The starting design was a 93-residue minibinder directed at a DUF7660 domain-containing protein from Bacteroidaceae.

Target sequence: MTMDCISKRIEEISSKKAFLAFLDELNSSFLKNSEEWENRTIDEFLNAMQSWIEDYSSSEFNDIDWGKVDYSLLARILYMGKIYE

Starting binder sequence: SEEIARIAEEIIRRLDKMDPDEIAESFSEEELTYALRQLKRYMAIIKASPDAKSEAAKAKRRAARLAYFFVRMAVLEKLGPERYREIIREVMQ

Predicted starting complex, target first:
């Protein structure tokens, strides 16, 4: 699965099945292409998730309802663990 | 180090109020790749500075992180996944 597929499909993740497929693809990305990951340790990954949530939710670009967590938002947060500095 | 900061802050200013689609339409592949490199260097400098925990440094790093994220998405939108991956690998070196 390519970066484009994961990134563009996040908005479409609306079921447990789709979310589990996303997790599988994210894990495969690390195993096969870890050099593309900004965050390669557990602590870095968790910090990136937290930082993105804080930065994006307080920014003028925030388009997310943070009072309502669904599979799509959860997948997006996990994906930011991979790519957010 | 002051040169990197000046360049990165100008990039952040130019990207202000632009979403990834607007960035993709406004800048060439070379400009986007350059922006990724300079923003990443700037974030590393801020993290290594003695005042990294100050509110001023945190604000600068937040702005740089958001700009870097938006430029990454713009690269993907403009150039597609294969070229995006190549550029990210180069920037991550």
């Amino acid at each position: 699965m390519t970066m484009d597929c994961i990134s563009k499909r996040i908005e479409e993740i609306s079921s447990k099945k789709a979310f589990l497929a996303f997790l599988d693809e994210l894990n495969s990305s690390f195993l096969k292409n870890s050099e593309e990951w900004e965050n390669r340790t557990i602590d870095e990954f968790l910090n990136a998730m937290q930082s993105w949530i804080e930065d994006y939710s307080s920014s003028e670009f925030n388009d997310i309802d943070w009072g309502k967590v669904d599979y799509s938002l959860l997948a997006r947060i996990l994906y930011m663990g991979k790519i957010y500095e | 180090s002051e040169e990197i900061a000046r360049i990165a802050e100008e990039i952040i200013r130019r990207l202000d109020k632009m979403d990834p689609d607007e960035i993709a339409e406004s800048f060439s592949e070379e400009e986007l790749t350059y922006a990724l490199r300079q923003l990443k260097r700037y974030m590393a400098i801020i993290k290594a500075s003695p005042d990294a925990k100050s509110e001023a440094a945190k604000a600068k790093r937040r702005a740089a992180r958001l700009a870097y994220f938006f430029v990454r998405m713009a690269v993907l939108e403009k150039l597609g996944p294969e070229r995006y991956r190549e550029i990210i690998r180069e920037v991550m070196q």

Every structure described here was modelled, and every effect on binding came from computation rather than experiment.

The binder met the target with its third, fourth and fifth helices. From helix 3, Lys40 paired with the target's Glu38 and Glu85, and Met43 leaned on Glu85. From helix 4, Arg62 and Arg65 formed salt bridges to the target's Asp55, Tyr68 and Arg72 engaged its Glu38, and Phe69 and Phe70 covered its Tyr56, Phe61, Met80, Ile83 and Tyr84. From helix 5, Arg85, Arg89 and Met92 lay along the target's acidic stretch of Glu35, Glu36 and Glu38.

Each new design introduced one or two swaps into the parent sequence, the best binder up to that point.

## Design 1: Phe70Tyr

The binder was changed by Phe70Tyr, and the predicted consequence was severely impaired binding. The new ring still rested against the target's Tyr56 and Phe61, and binder Arg65 even gained a hydrogen bond to the target's Ser51. The contacts did not explain the loss, though a hydroxyl may be costly to bury among aromatic rings. Phe70 was retained.

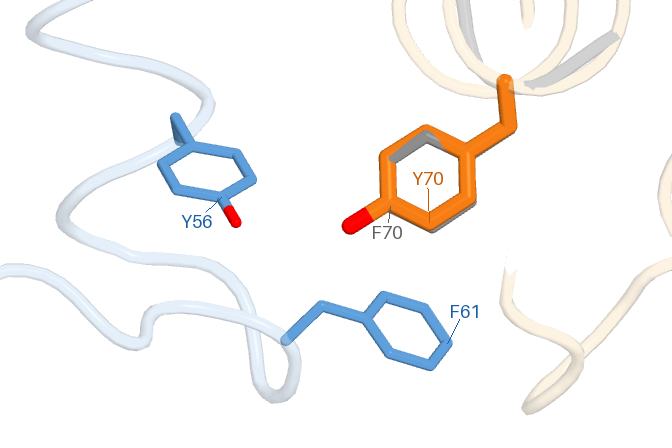
Phe70Tyr beside the target's Tyr56 and Phe61, with the old side chain gray, the new one orange and target residues blue. Here and below, any dashes link polar atoms that lie close in one sampled model; the text goes by what most predictions agree on, which may be fewer bonds.

## Design 2: Met18Trp and Phe69Leu

Predicted binding by the Met18Trp, Phe69Leu variant trailed that of the parent sequence. Met18, in a loop, had grazed the target's Phe61, whereas tryptophan made no lasting contact. Leu69 kept the phenylalanine's partners, target Met80, Ile83 and Tyr84, but the binder settled differently, and its Tyr68 moved its hydrogen bond from target Glu38 to Glu85. The smaller leucine may have filled the site less well, although the two effects could not be separated. Neither swap was kept.

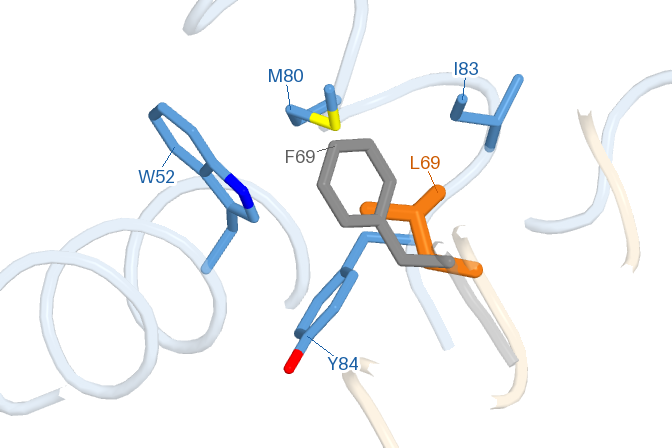
Phe69Leu with the target's Trp52, Met80, Ile83 and Tyr84.

## Design 3: Arg65Gln

For Arg65Gln, the model indicated greatly impaired binding. Arg65, on helix 4, had formed a salt bridge with the target's Asp55 while lying against its Tyr84 and Glu85. With glutamine, the binder could not be placed reliably. A shorter, neutral side chain probably served these acidic surroundings poorly, and the swap was dropped.

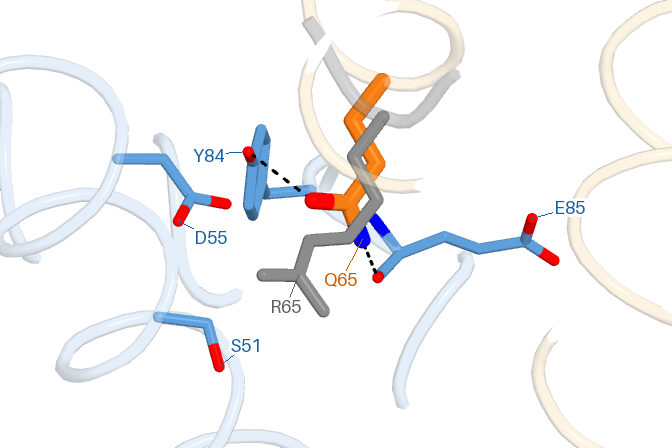
Arg65Gln with the target's Ser51, Asp55, Tyr84 and Glu85.

## Design 4: Arg85Trp

In silico, Arg85Trp left affinity essentially unaltered. Tryptophan stayed against the target's Glu36 but gave up arginine's salt bridge to it and its hydrogen bond to Asn33. Elsewhere, binder Arg72 gained a hydrogen bond to the backbone of target Ile83, while binder Tyr68 and Arg89 lost their links to target Glu38 and Glu35, respectively. Charge at this helix 5 position thus seemed dispensable, but with nothing gained, the parent sequence stood.

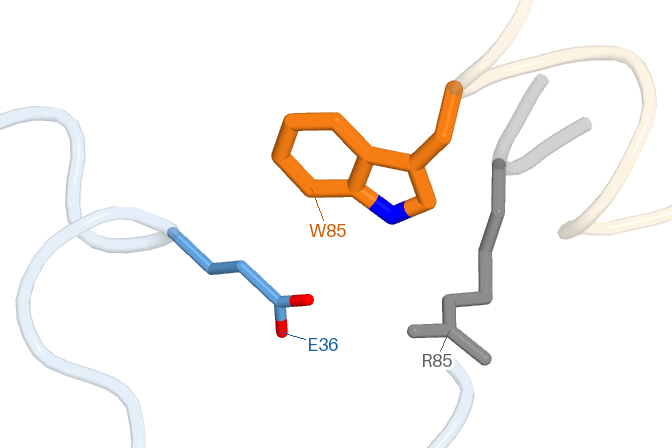
Arg85Trp beside the target's Glu36, with the old binder laid onto the new pose.

## Design 5: Arg62Tyr

With Arg62Tyr, the complex was predicted to form far less readily. Arg62 had lain against the target's Asp55 and paired with its charge, and the tyrosine variant found no dependable binding position. A rigid, neutral ring was presumably a poor substitute for a flexible cation beside this aspartate. Arginine stayed.

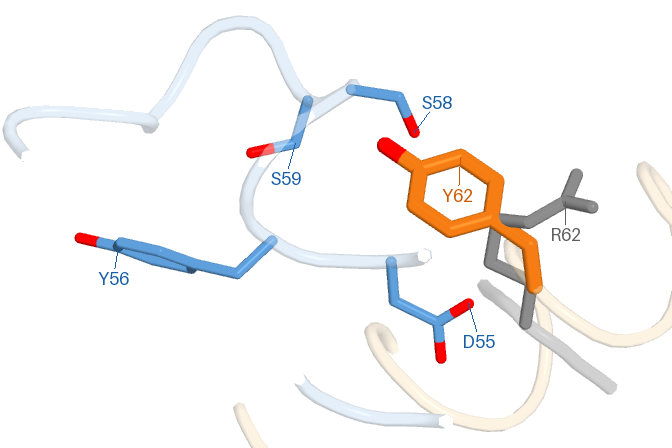
Arg62Tyr with the target's Asp55, Tyr56, Ser58 and Ser59.

## Design 6: Phe70Glu

The Phe70Glu variant was expected to bind much more weakly than the parent sequence. The aromatic contact with the target's Tyr56 and Phe61 gave way to a carboxylate, and no trustworthy arrangement of the complex emerged. Together with the tyrosine result, this suggested that position 70 needed a wholly nonpolar side chain. The swap was discarded.

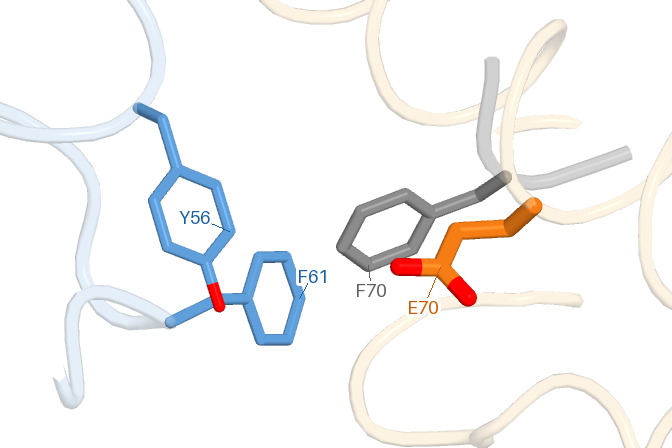
Phe70Glu facing the target's Tyr56 and Phe61.

## Design 7: Lys17Glu

The next swap was Lys17Glu, and what followed was a predicted impairment of binding. Before and after, this loop residue only brushed the target's Glu60 and Phe61, so direct contacts explained little. Charges act over a distance, however, and reversing this one may have turned attraction to Glu60 into repulsion. Lys17 remained.

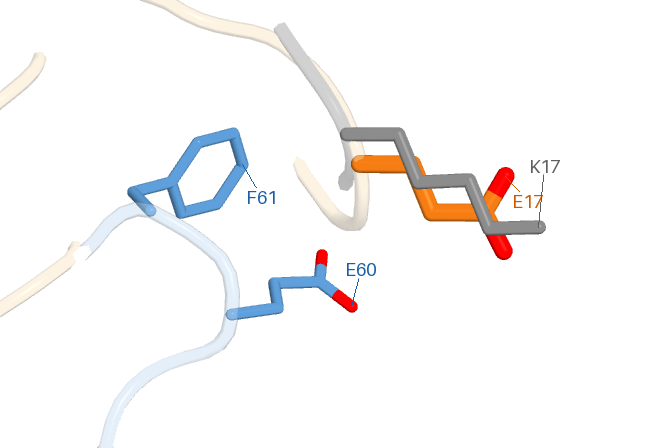
Lys17Glu near the target's Glu60 and Phe61.

## Design 8: Arg65Lys

Computed binding by the Arg65Lys variant surpassed that of the parent sequence. Lysine preserved the salt bridge to the target's Asp55 and the contacts with its Tyr84 and Glu85, and added a hydrogen bond to its Ser51. Unlike glutamine, it kept the positive charge, and its compact tip may have fitted between Ser51 and Asp55 better than arginine's broad one. This design became the parent sequence.

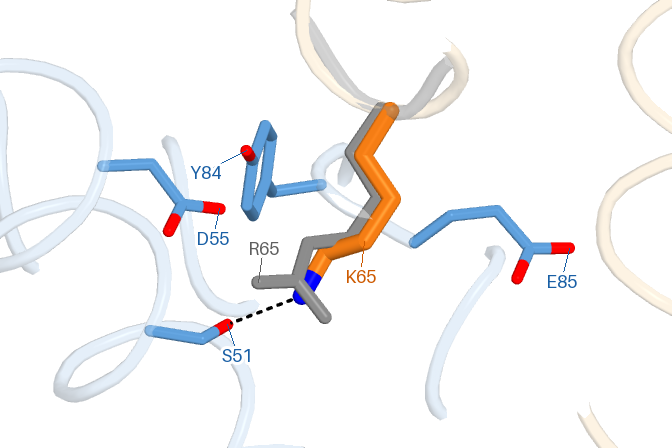
Arg65Lys with the target's Ser51, Asp55, Tyr84 and Glu85.

## Design 9: Lys65Phe

The model's verdict on Lys65Phe was sharply impaired binding. Phenylalanine could supply neither the hydrogen bond to the target's Ser51 nor the salt bridge to its Asp55, and the binder's placement became uncertain. Both neutral residues tried here had fared badly, which pointed to charge as the requirement. Lys65 was kept.

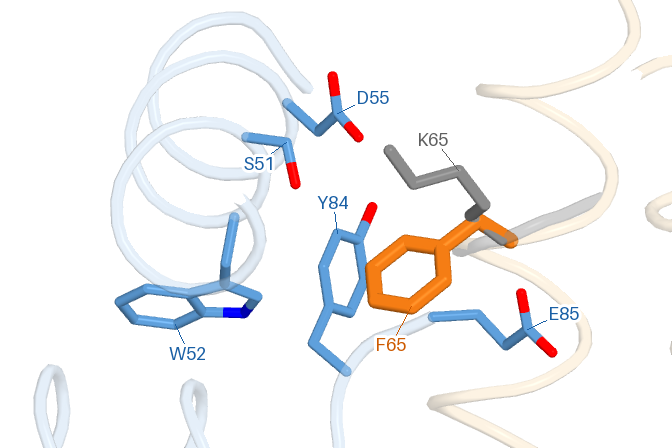
Lys65Phe laid onto the earlier design's pose, with the target's Ser51, Trp52, Asp55, Tyr84 and Glu85.

## Design 10: Arg62Asn

In silico, Arg62Asn lowered affinity steeply. In this parent sequence, Arg62 rested against the target's Asp55 without a distinct salt bridge, whereas asparagine only skimmed Asp55 and Tyr84. Binder Leu66 and Arg85 also lost close contact with target Asp55 and Glu36, respectively, although binder Asp19 reached target Phe61. Like tyrosine, asparagine lacked arginine's flexible reach and charge, either of which may have mattered. The swap was rejected.

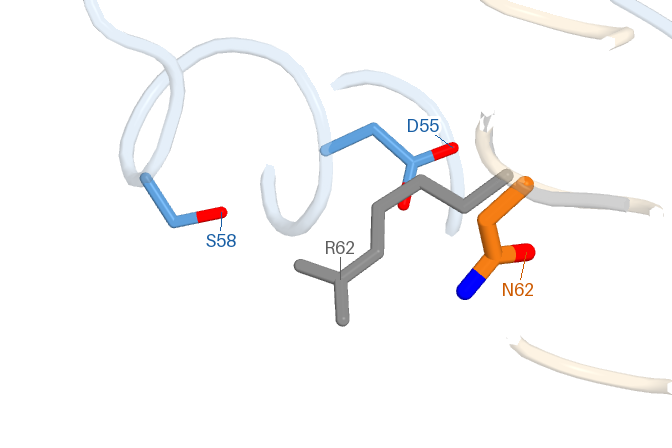
Arg62Asn with the target's Asp55 and Ser58.

## Design 11: Met92Leu

With Met92Leu, the complex was predicted to form more readily. Near the end of helix 5, methionine had touched the target's Glu38, and leucine spanned Glu36 as well. Glutamates have nonpolar stems beneath their charged tips, and the branched leucine probably covered these more snugly. Leu92 joined Lys65 in the parent sequence.

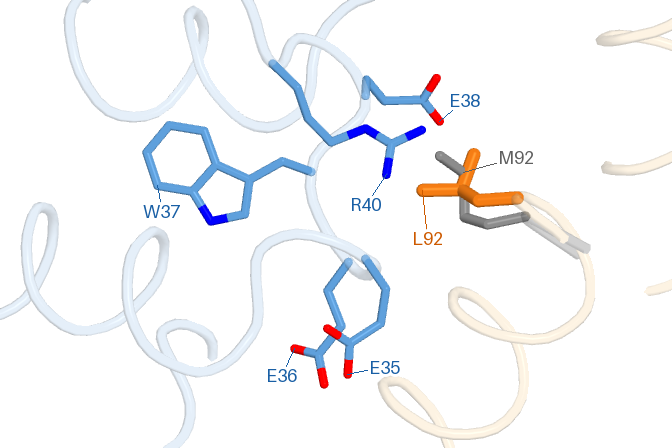
Met92Leu beside the target's Glu35, Glu36, Trp37, Glu38 and Arg40.

## Design 12: Leu92His

For the Leu92His variant, expected binding was far weaker than that of the parent sequence. Histidine kept leucine's contacts with the target's Glu36 and Glu38 and added hydrogen bonds to Glu38 and the backbone of Glu35. The binder's own Tyr84, however, left the target's Asp4. These changes hardly accounted for so large a loss, but the new bonds may not have repaid the cost of stripping water from a polar ring. Leucine stayed.

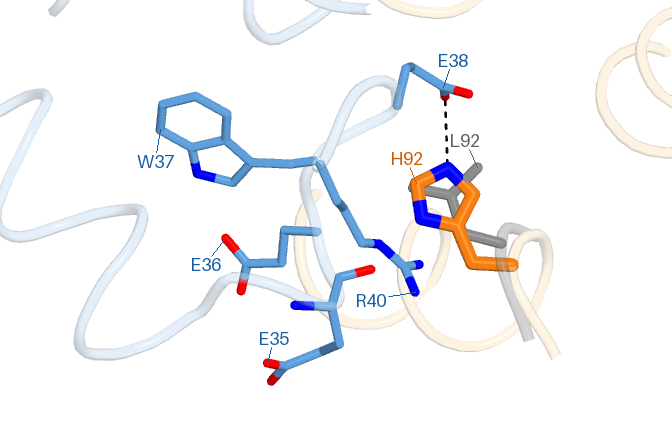
Leu92His beside the target's Glu35, Glu36, Trp37, Glu38 and Arg40.

## Design 13: Arg72Leu

The binder was next changed by Arg72Leu, and the computed result was a major impairment of binding. Arg72, on helix 4, had formed a salt bridge with the target's Glu38 and lain against its Ile83. Leucine lost the bridge and scarcely reached Ile83, while binder Tyr68, one turn away, lost its hold on target Glu38 and Glu85. A long cation seemed to organize this part of the interface, and the swap was dropped.

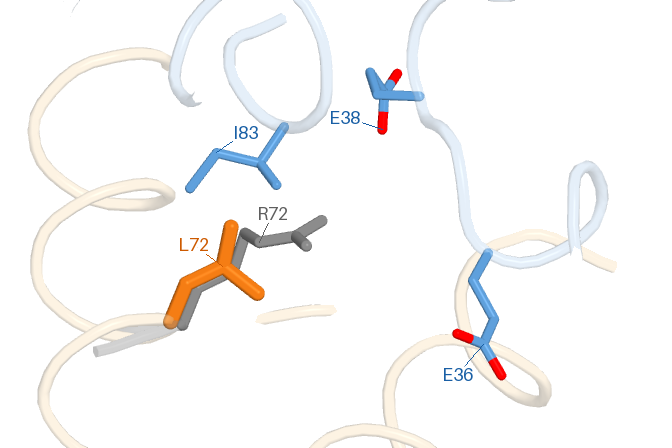
Arg72Leu with the target's Glu36, Glu38 and Ile83.

## Design 14: Lys40Arg

Predicted binding by the Lys40Arg variant fell far behind that of the parent sequence. Lysine had bridged the target's Glu38 and Glu85, but arginine paired only with Glu85. The binder repositioned, making some new contacts but breaking the hydrogen bonds from its Lys65 to target Ser51 and from its Tyr68 to target Glu38. Since the charge was unchanged, shape was the likelier cause. Lys40 was retained.

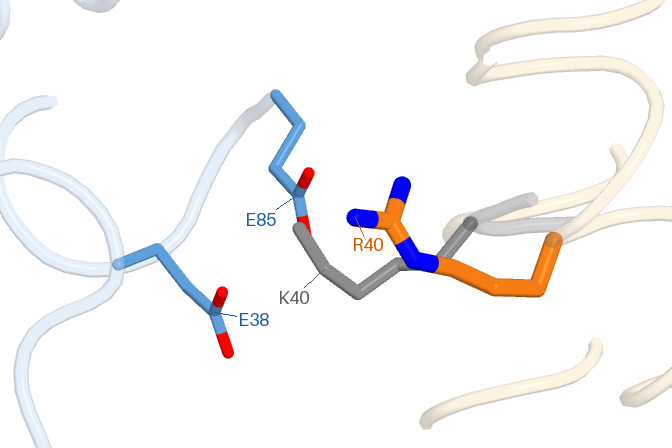
Lys40Arg with the target's Glu38 and Glu85.

## Design 15: Met43Arg

For Met43Arg, the model returned heavily impaired binding. Like methionine, arginine lay against the target's Glu85, and it added a hydrogen bond to that residue's backbone and a salt bridge to Glu38. Yet binder Lys40 lost its bridges to those same glutamates, and binder Lys65 lost its bridge to target Asp55. The extra cation apparently competed with its helix 3 neighbor for partners, and it was not carried forward.

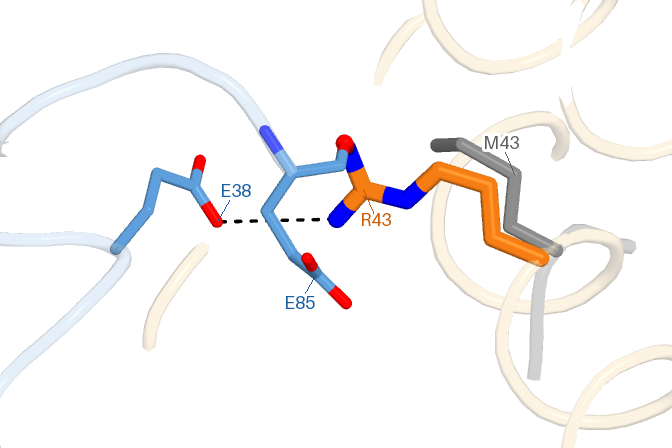
Met43Arg with the target's Glu38 and Glu85.

## Design 16: Arg89Trp

In silico, Arg89Trp reduced affinity greatly. Arg89 had formed salt bridges with the target's Glu35 and Glu36, whereas tryptophan merely rested against Glu35. The binder moved, and its Tyr84 parted from the target's Asp4. Helix 5 had tolerated the same swap at position 85, so position 89 appeared to hold its more important charge. Arg89 stayed.

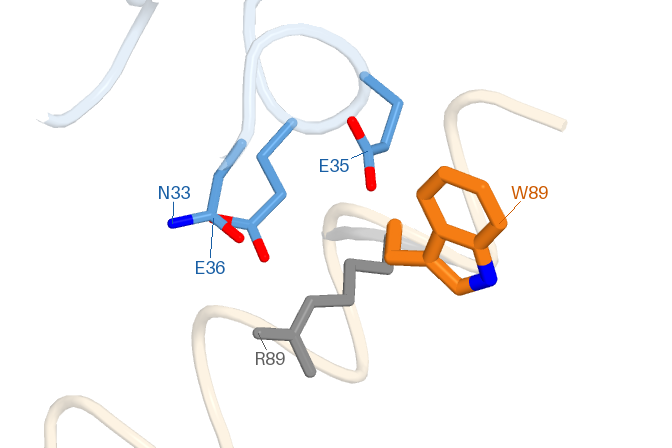
Arg89Trp with the target's Asn33, Glu35 and Glu36.

## Design 17: Lys40His and Arg85Phe

With Lys40His and Arg85Phe together, the complex was predicted to form much less readily. The swaps removed the lysine that paired with the target's Glu38 and Glu85 and the arginine that engaged its Asp4, Asn33 and Glu36. No reliable docking arrangement remained, and this design alone could not apportion the loss. Both swaps were set aside.

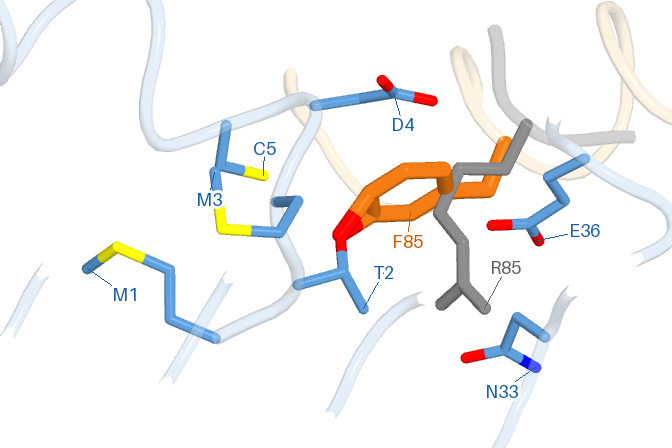
Arg85Phe with target residues including Met3, Asp4, Asn33 and Glu36.

## Design 18: Lys40His

With Lys40His alone, binding was expected to be far weaker than that of the parent sequence. Again the model could not settle where the binder sat. Histidine, short and mostly uncharged, probably could not span the target's Glu38 and Glu85 as lysine had. This swap was enough to explain the previous result, leaving the effect of Arg85Phe unknown. Lysine remained.

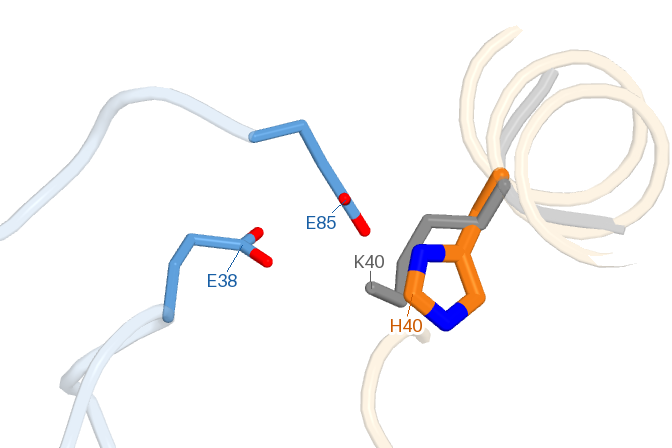
Lys40His laid onto the earlier design's pose, with the target's Glu38 and Glu85.

## Design 19: Met43Ile and Arg72Lys

The binder was changed by Met43Ile and Arg72Lys, and the predicted effect was enhanced binding. Isoleucine kept methionine's contact with the target's Glu85 without adding a charge beside binder Lys40. Lys72 preserved the salt bridge to the target's Glu38 and exchanged arginine's packing against Ile83 for a hydrogen bond to that residue's backbone. Neither swap was tried alone, so the gain belonged to the pair, and both were kept.

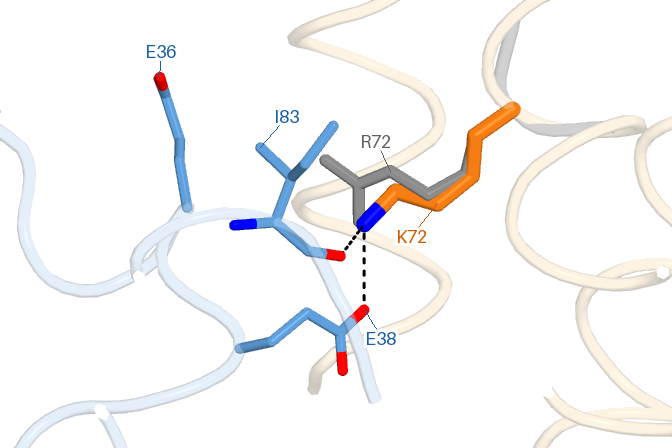
Arg72Lys with the target's Glu36, Glu38 and Ile83.

## What the predictions favored

Design 19 was the best overall. It carried Met43Ile, Arg65Lys, Arg72Lys and Met92Leu, had a confidently modelled interface, and was predicted to bind far better than the starting design.

Final binder sequence: SEEIARIAEEIIRRLDKMDPDEIAESFSEEELTYALRQLKRYIAIIKASPDAKSEAAKAKRRAAKLAYFFVKMAVLEKLGPERYREIIREVLQ

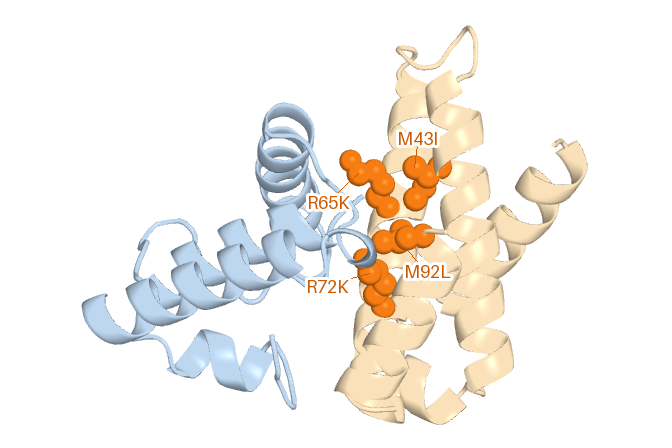
The final complex, with the target pale blue, the binder pale orange and the side chains that differ from the start as orange spheres.

The predictions favored a binder that met this target's acidic residues with precisely placed cations. Lys40 spanned the target's Glu38 and Glu85, Arg62 and Lys65 attended its Asp55, lysine or arginine at position 72 paired with its Glu38, and Arg89 engaged its Glu35 and Glu36. Lys17, which reached the target's Glu60 in the final complex, was preferable to an acid, while position 85 could spare its charge.

Among these charges, the predictions favored nonpolar side chains: Phe70 against the target's Tyr56 and Phe61, Leu92 along its Glu36 to Glu38, isoleucine or methionine at position 43 and, less certainly, Phe69 over its Met80, Ile83 and Tyr84. The changes to avoid were neutral replacements for the central cations, polar groups at positions 70 and 92, and a competing cation at position 43. Even lysine and arginine were not interchangeable, for lysine was preferred at both 40 and 65, and added hydrogen bonds or salt bridges did not by themselves ensure better predicted binding.